A minibinder against a Hymenobacter DUF4259 protein

A helical tyrosine stands out in this site on the DUF4259 domain-containing protein from Hymenobacter. Around it lie acidic side chains, an aromatic stretch near the N-terminus and a proline-rich tail. Our binder is a 94-residue miniprotein. The structures and binding outcomes here are all computer predictions, and nothing has been measured.

Target sequence: MQNPIPPPQYWTAEAAQWAAQQLGLRYHDGMQDWPWEVAETAGLAQYFCLYSQIDGHAAPARRIVVLELILEAASNGALTDAELQAVWPHIKALLDHDAEALATTVEYWCVWQAEEANLDEEAFRLSPFLREWWRTHYPLPPPTAPE

Starting binder: MSLAEKLASESVKEQAREVVEALRKSREPRDPQMAVLYAEDGTRLPARVFRYEDEDYRDEDGNPYYEYFFRFPGGRVEILYEDEDGEIYFKRRQ

Co-folded model of the target and the binder:
């Protein structure tokens, strides 16, 4: 039996503001989905480095928002397929270490509502990698709301 | 059935209304929330939900108006609207 899906955990406005300060990124109250609005592929190394500096026990929301920057930066199309393949093991290492805290984010990026044949149009470039990782850690999300 | 078709159902609209009602009671208005809506066929539709205060508009009692943004996977952003007849629907953000 696989582990149950962890309770939801997500990033906070405090975590995003903190990360923006550390990385020199813009932040203002009008931004809706901050990691999506600011992540750049050129920043990947800095995002990985910042992630490693966060105490995940004391500040899990900060690790979560920095993971969001990494996923957006890796998925936005600027990397070649070979470069994406090379980055994936580094992402996987973060997921393996922090699986419980990051599960909510990974589920979203898996896009389980998309058919496998339609992933190119309906999901993220990283979705196939994240689906494989998810299957080794958690059961597939249920298709029907709990009674 | 497409995501747009799934979001058009009355069941999904009612679920979205319940998420918005819960967010109105939140003491941390700038934190994003994760919500899961369920299509009529049972498909999970996870969303990131953000609440932003309209800077310029207030109701008759002086309360701020809020906009609620539901971002679904694949970068699709939907804004919850209520029209003049009280109908609730999602409208895709450009």
């Amino acid at each position: 039996m696989q582990n149950p899906i962890p309770p939801p955990q997500y990033w906070t406005a405090e975590a995003a503001q903190w990360a923006a300060q550390q990385l020199g990124l813009r932040y203002h109250d009008g931004m809706q989905d901050w990691p999506w609005e600011v992540a750049e592929t050129a920043g990947l190394a800095q995002y990985f480095c910042l992630y490693s500096q966060i105490d995940g026990h004391a500040a899990p929301a900060r690790r979560i928002v920095v993971l969001e920057l990494i996923l957006e930066a890796a998925s936005n199309g600027a990397l070649t397929d070979a470069e994406l393949q090379a980055v994936w093991p580094h992402i996987k290492a973060l997921l393996d270490h922090d699986a419980e805290a990051l599960a909510t984010t990974v589920e979203y990026w898996c896009v389980w509502q998309a058919e496998e044949a339609n992933l190119d149009e309906e999901a993220f470039r990283l979705s196939p990698f994240l689906r494989e990782w998810w299957r080794t850690h958690y059961p597939l999300p249920p298709p029907t709301a709990p009674e | 059935m497409s995501l747009a078709e799934k979001l058009a159902s009355e069941s999904v609209k009612e679920q979205a209304r319940e998420v918005v009602e819960a967010l109105r009671k939140s003491r941390e208005p700038r934190d994003p929330q994760m919500a899961v809506l369920y299509a009529e066929d049972g498909t999970r539709l996870p969303a990131r939900v953000f609440r932003y205060e309209d800077e310029d508009y207030r109701d008759e009692d002086g309360n701020p108006y809020y906009e609620y943004f539901f971002r679904f996977p694949g970068g699709r952003v939907e804004i919850l609207y209520e029209d003049e007849d009280g109908e609730i629907y999602f409208k895709r953000r450009q």

That tyrosine is the target's Y108, and the binder's M34, R48 and P73 all rest against it. The binder also forms salt bridges, from R48 to target D33 and E68, from R71 to target D33, and from R44 to target E107. Each mutant is compared with the reference, the best design so far, which at first is the starting binder. Swaps always refer to the binder.

1. In the mutant with R30->V, R44->Y and P46->H, the binder's predicted hold on the target is far weaker. On the binder's second strand, tyrosine 44 gives up the salt bridge to target E107 and trades the target's P141 and P142 for P143. Histidine 46 leans on target Y108, while valine 30, in a loop, stays peripheral. The pose shifts, adding contacts with target W36 and E37 but pulling binder P32 off target Y10 and T12. The lost charge pair may matter, though the three swaps cannot be separated here.

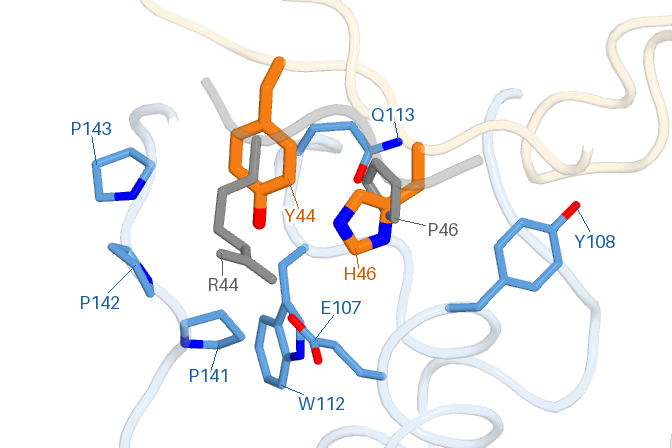
R44->Y and P46->H near target E107, Y108 and P141 to P143, with old side chains in gray, new ones in orange and target residues in blue. Here and below, any dashes link polar atoms that lie close in one sampled model; the description keeps to bonds found in a majority of the models.

2. Per the model, combining Y38->K, T43->V and R44->Y severely impairs recognition of the target. No reliable pose emerges, so we have only the old contacts to go on. All three positions face the target's tail: binder Y38 lies on T144 and A145, binder T43 makes a backbone hydrogen bond with P143, and binder R44 covers P141 and P142. R44->Y is common to both mutants so far, which makes it a suspect without isolating it.

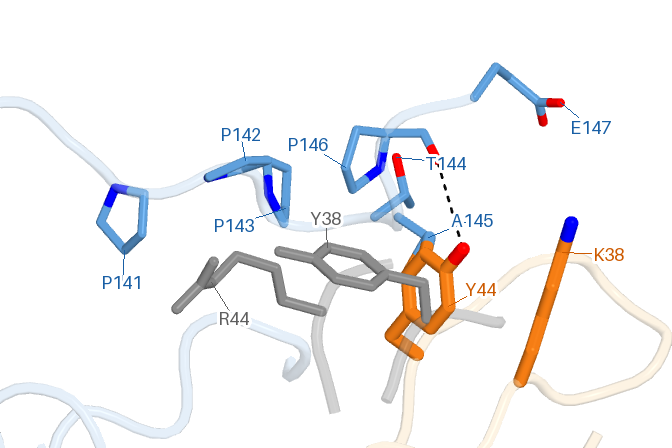
R44->Y and Y38->K beside the target's tail, P141 to E147.

3. Relative to the reference, R30->K, M34->Q and A47->I make the predicted interaction weaker. On the first strand, binder M34 spans the target's Y10, T104 and Y108, whereas glutamine keeps only Y10. A polar amide is plausibly a poorer filler between aromatic rings than methionine. Lysine 30 remains marginal and isoleucine 47 loses alanine's faint contact with target Y108, and either could share the blame.

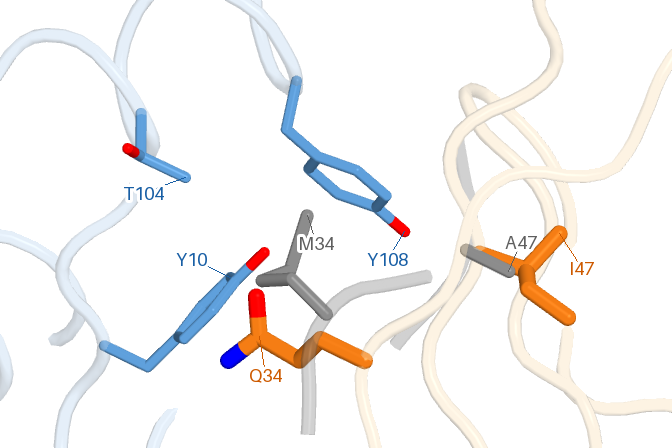
M34->Q and A47->I with target Y10, T104 and Y108.

4. Together, P32->F, Y38->S and P73->V greatly weaken the modelled association. The binder cannot be placed with any confidence. In the reference, its P32 sits on target Y10, W11 and T12, and its P73 on target Y108, V111 and F124. Proline both stiffens a loop and stacks well on aromatic rings, so replacing two may cost shape as well as packing. Serine 38 also removes a ring that lay against the target's tail.

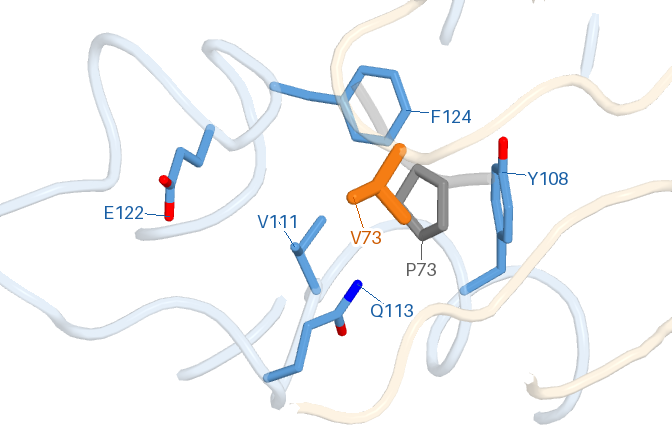
P73->V among target Y108, V111, Q113, E122 and F124.

5. Predicted binding with F69->L improves. This third-strand position packs against target Q32 with either side chain, and the only other change is that binder R48 loses its hydrogen bond to target Y10. The contacts do not explain the gain, though the smaller leucine may simply fit more comfortably. This mutant becomes the reference.

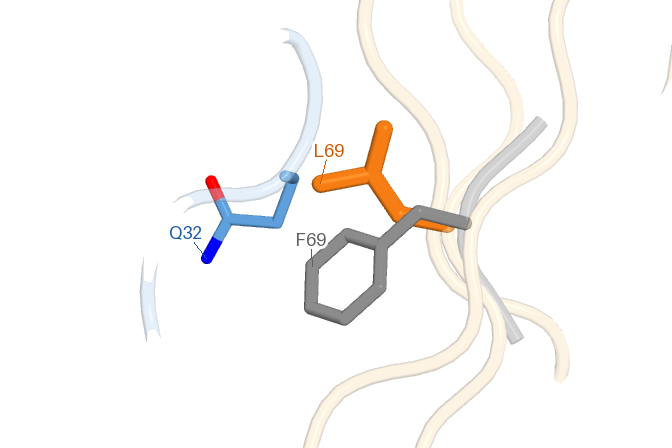
F69->L next to target Q32.

6. For P32->I, computed affinity is far lower than for the reference. Isoleucine retains only W11 of the three target residues that proline touches. Elsewhere, binder F50 comes off target W11 and binder P73 off target F124, although binder R30 picks up target D29. As this is a single swap, we can infer that hydrophobicity alone is not enough here, and that proline's ring probably shapes the loop to fit.

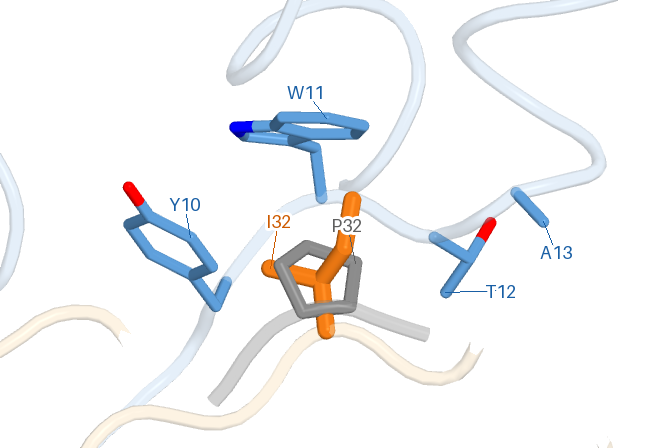
P32->I against target Y10, W11, T12 and A13.

7. With Y38->R, F72->L and R93->A, the binder's predicted grip is stronger. Locally, little is gained. Arginine 38 leaves target T144 and A145 and only grazes P142, leucine 72 keeps the backbone hydrogen bond to target Y108, and alanine 93 drops a hydrogen bond to target Q32.

The gains come elsewhere, as binder M34 reaches target P8, binder P46 packs on target E107, and binder R48 recovers its hydrogen bond to target Y10. Binder T43 and P73 lose their packing on target Q113 and F124, respectively. The center of the interface may be seating better, but no one swap can take the credit. All three join F69->L in the reference.

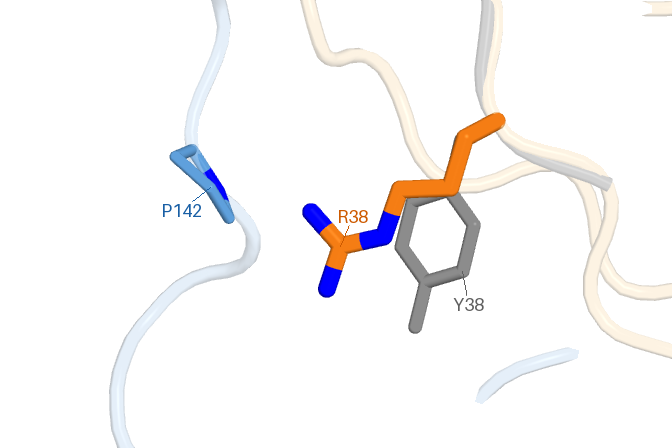
Y38->R near target P142, with the old binder laid onto the new pose.

8. According to the model, Y52->E probably leaves recognition about as it is. Glutamate at this second-strand position still packs on target Q32 and adds a hydrogen bond to it, for no net benefit. The ring seems dispensable, and the reference stays unchanged.

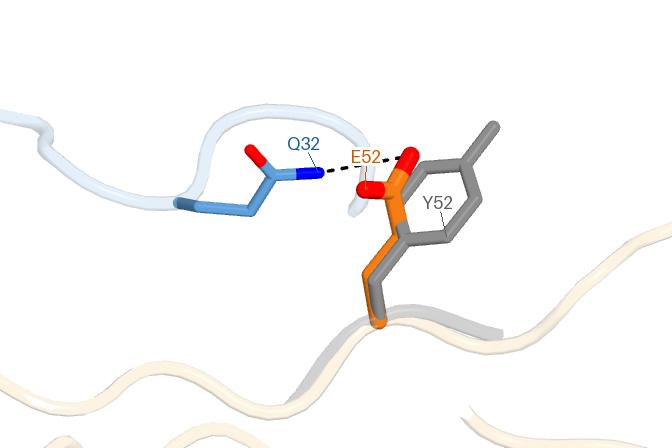
Y52->E beside target Q32.

9. Compared with the reference, P46->S, R48->L and F50->M make the predicted interaction far weaker. No dependable pose remains. In the reference, binder R48 hydrogen bonds to target Y10 and Y108 and pairs with target D33, E68 and E72, and leucine can do none of this. Leaving that acidic cluster without its partner is a likely cause. However, the mutant also alters binder P46, on target E107 and Y108, and binder F50, on target W11, Q32 and D33.

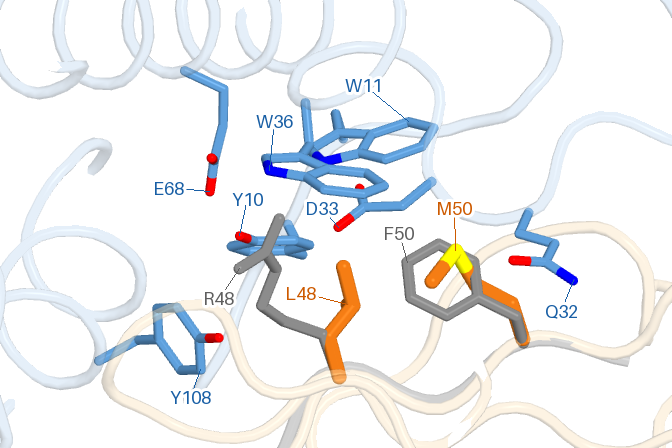
R48->L and F50->M with target Y10, W11, Q32, D33, W36, E68 and Y108.

10. G75->L sharply weakens the computed association. The glycine, on the fourth strand, only brushes target Y108 and F124, and leucine does no more than brush target E122. Yet the pose shifts, and binder P32, R44 and P46 lose their packing on target Y10, P141 and E107, respectively. Perhaps the backbone needs glycine's freedom here, or there is no room for a side chain.

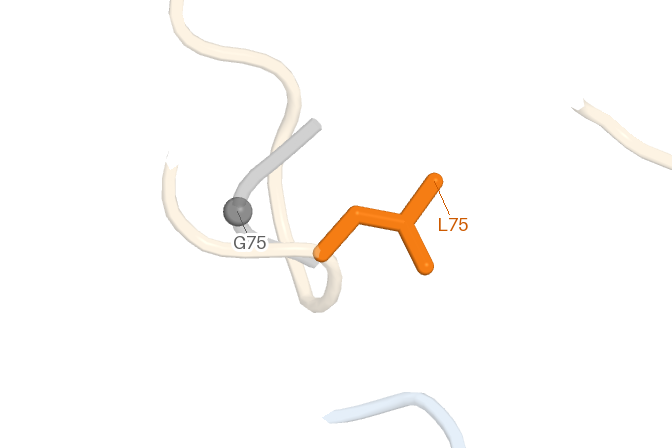
G75->L, with no target residue close enough to be drawn.

11. Modelled binding with V36->I worsens greatly. On the first strand, valine lightly touches target P8, T104 and E107, while isoleucine makes no lasting contact. Binder M34 also loses target P8, although binder L69 gains packing on target Q32. The contacts hardly explain so large a penalty for one extra carbon, but a tight local fit is a reasonable guess.

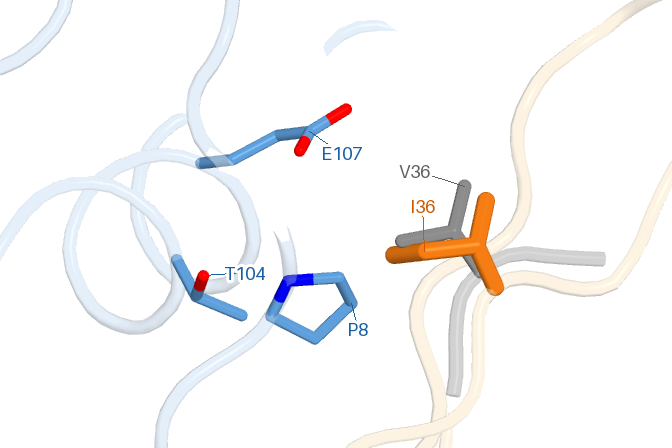
V36->I near target P8, T104 and E107.

12. P46->H, now on its own, gives a much lower predicted affinity than the reference. Histidine actually touches more of the target, keeping E107 and Y108, adding T104 and hydrogen bonding to the Y108 backbone. Meanwhile binder M34 again loses target P8. The larger ring may prop the surfaces apart, or the strand may miss proline's constraint. This swap could therefore have contributed to the first mutant's result too.

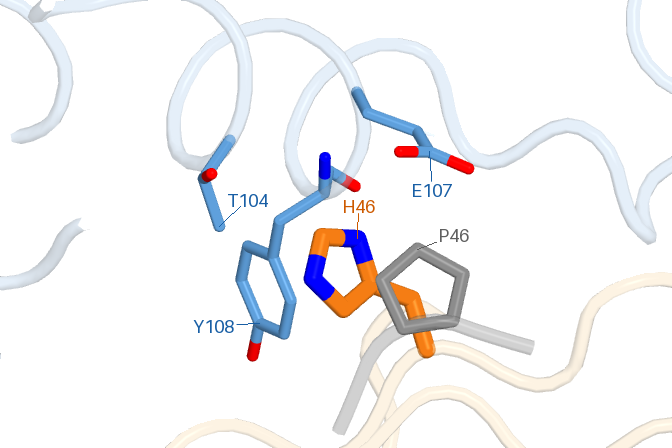
P46->H against target T104, E107 and Y108.

13. In the mutant carrying D31->L, T43->S and P73->K, the predicted hold is far weaker. Leucine 31 loses the aspartate's packing on target T12 and its hydrogen bond to the backbone of target A13, which a nonpolar side chain cannot accept. Serine 43 stays marginal. Lysine 73 keeps target Y108, V111 and the backbone bond to Q113, and extends to A123 and F124. Binder R30, M34 and R48 also lose contacts. The missing hydrogen bond and a looser loop at 73 are both plausible causes.

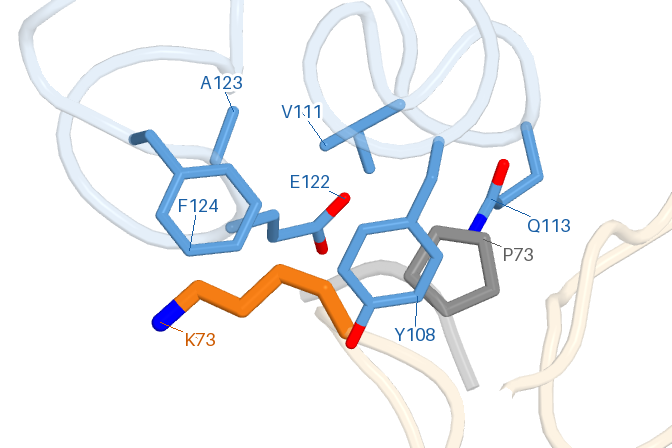
P73->K with target Y108, V111, Q113 and E122 to F124.

14. The model suggests that G42->S badly impairs recognition. It finds no convincing pose, even though this second-strand glycine has only a glancing contact with target P142. The contacts offer no explanation. Glycine may be allowing a backbone conformation that serine resists.

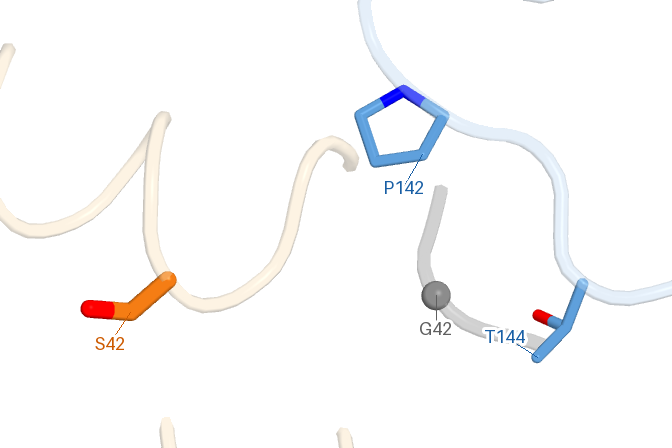
G42->S near target P142 and T144, with the mutant laid onto the earlier design's pose.

15. Against the reference, R30->K, Q33->I and F50->D make the modelled interaction much weaker. Lysine 30 still touches target D29 but loses the salt bridge, and isoleucine 33 loses a faint contact with target Y10. Aspartate 50 abandons the phenylalanine's packing on target W11, Q32 and D33, and binder P32, M34 and R48 each shed a contact. An acid in place of a ring, next to the target's own D33, looks the likeliest cause, though it is not tested alone.

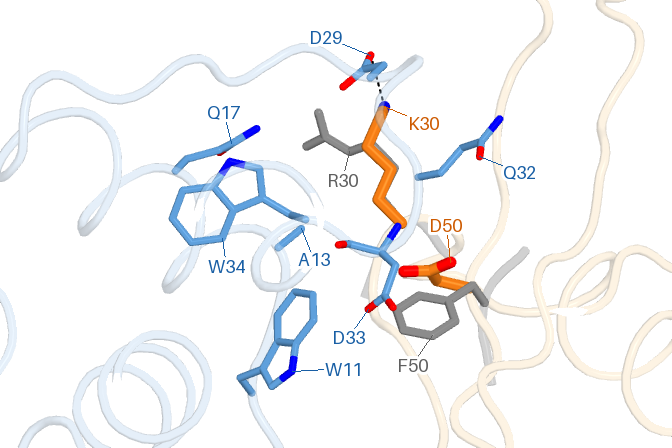
F50->D and R30->K with target W11, A13, D29, Q32 and D33.

The best design overall is mutant 7, which carries Y38->R, F69->L, F72->L and R93->A. It is predicted to bind far better than the starting binder, with a confidently modelled interface.

Final binder: MSLAEKLASESVKEQAREVVEALRKSREPRDPQMAVLRAEDGTRLPARVFRYEDEDYRDEDGNPYYEYLFRLPGGRVEILYEDEDGEIYFKRAQ

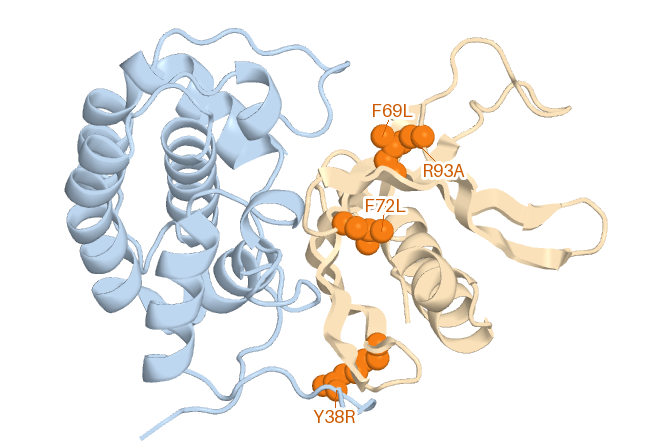
The whole final complex, with the target in pale blue, the binder in pale orange and the side chains that differ from the start as orange spheres.

For this target, the predictions favor compact nonpolar packing around its aromatic residues. Binder P32 sits on target Y10 and W11, F50 also covers W11, and the binder's M34, P46 and P73 surround target Y108. They also favor arginines facing the target's acids, with binder R48 at D33, E68 and E72, R71 at D33, R44 at E107 and R30 at D29. Binder D31 supplies an acceptor for the target's A13 backbone. Of these positions, only P32 and P46 are tested singly, so the case for the others rests on contacts and combined swaps.

Leucine is preferred to phenylalanine at binder position 69, position 52 accepts tyrosine or glutamate, and tyrosine is not required at 38. The predictions argue against replacing the binder's P32 or P46, and against adding bulk at its V36, G42 or G75, however little those three touch the target. Less certainly, they discourage polar side chains at 34 and 50 and the loss of positive charge at 44 and 48.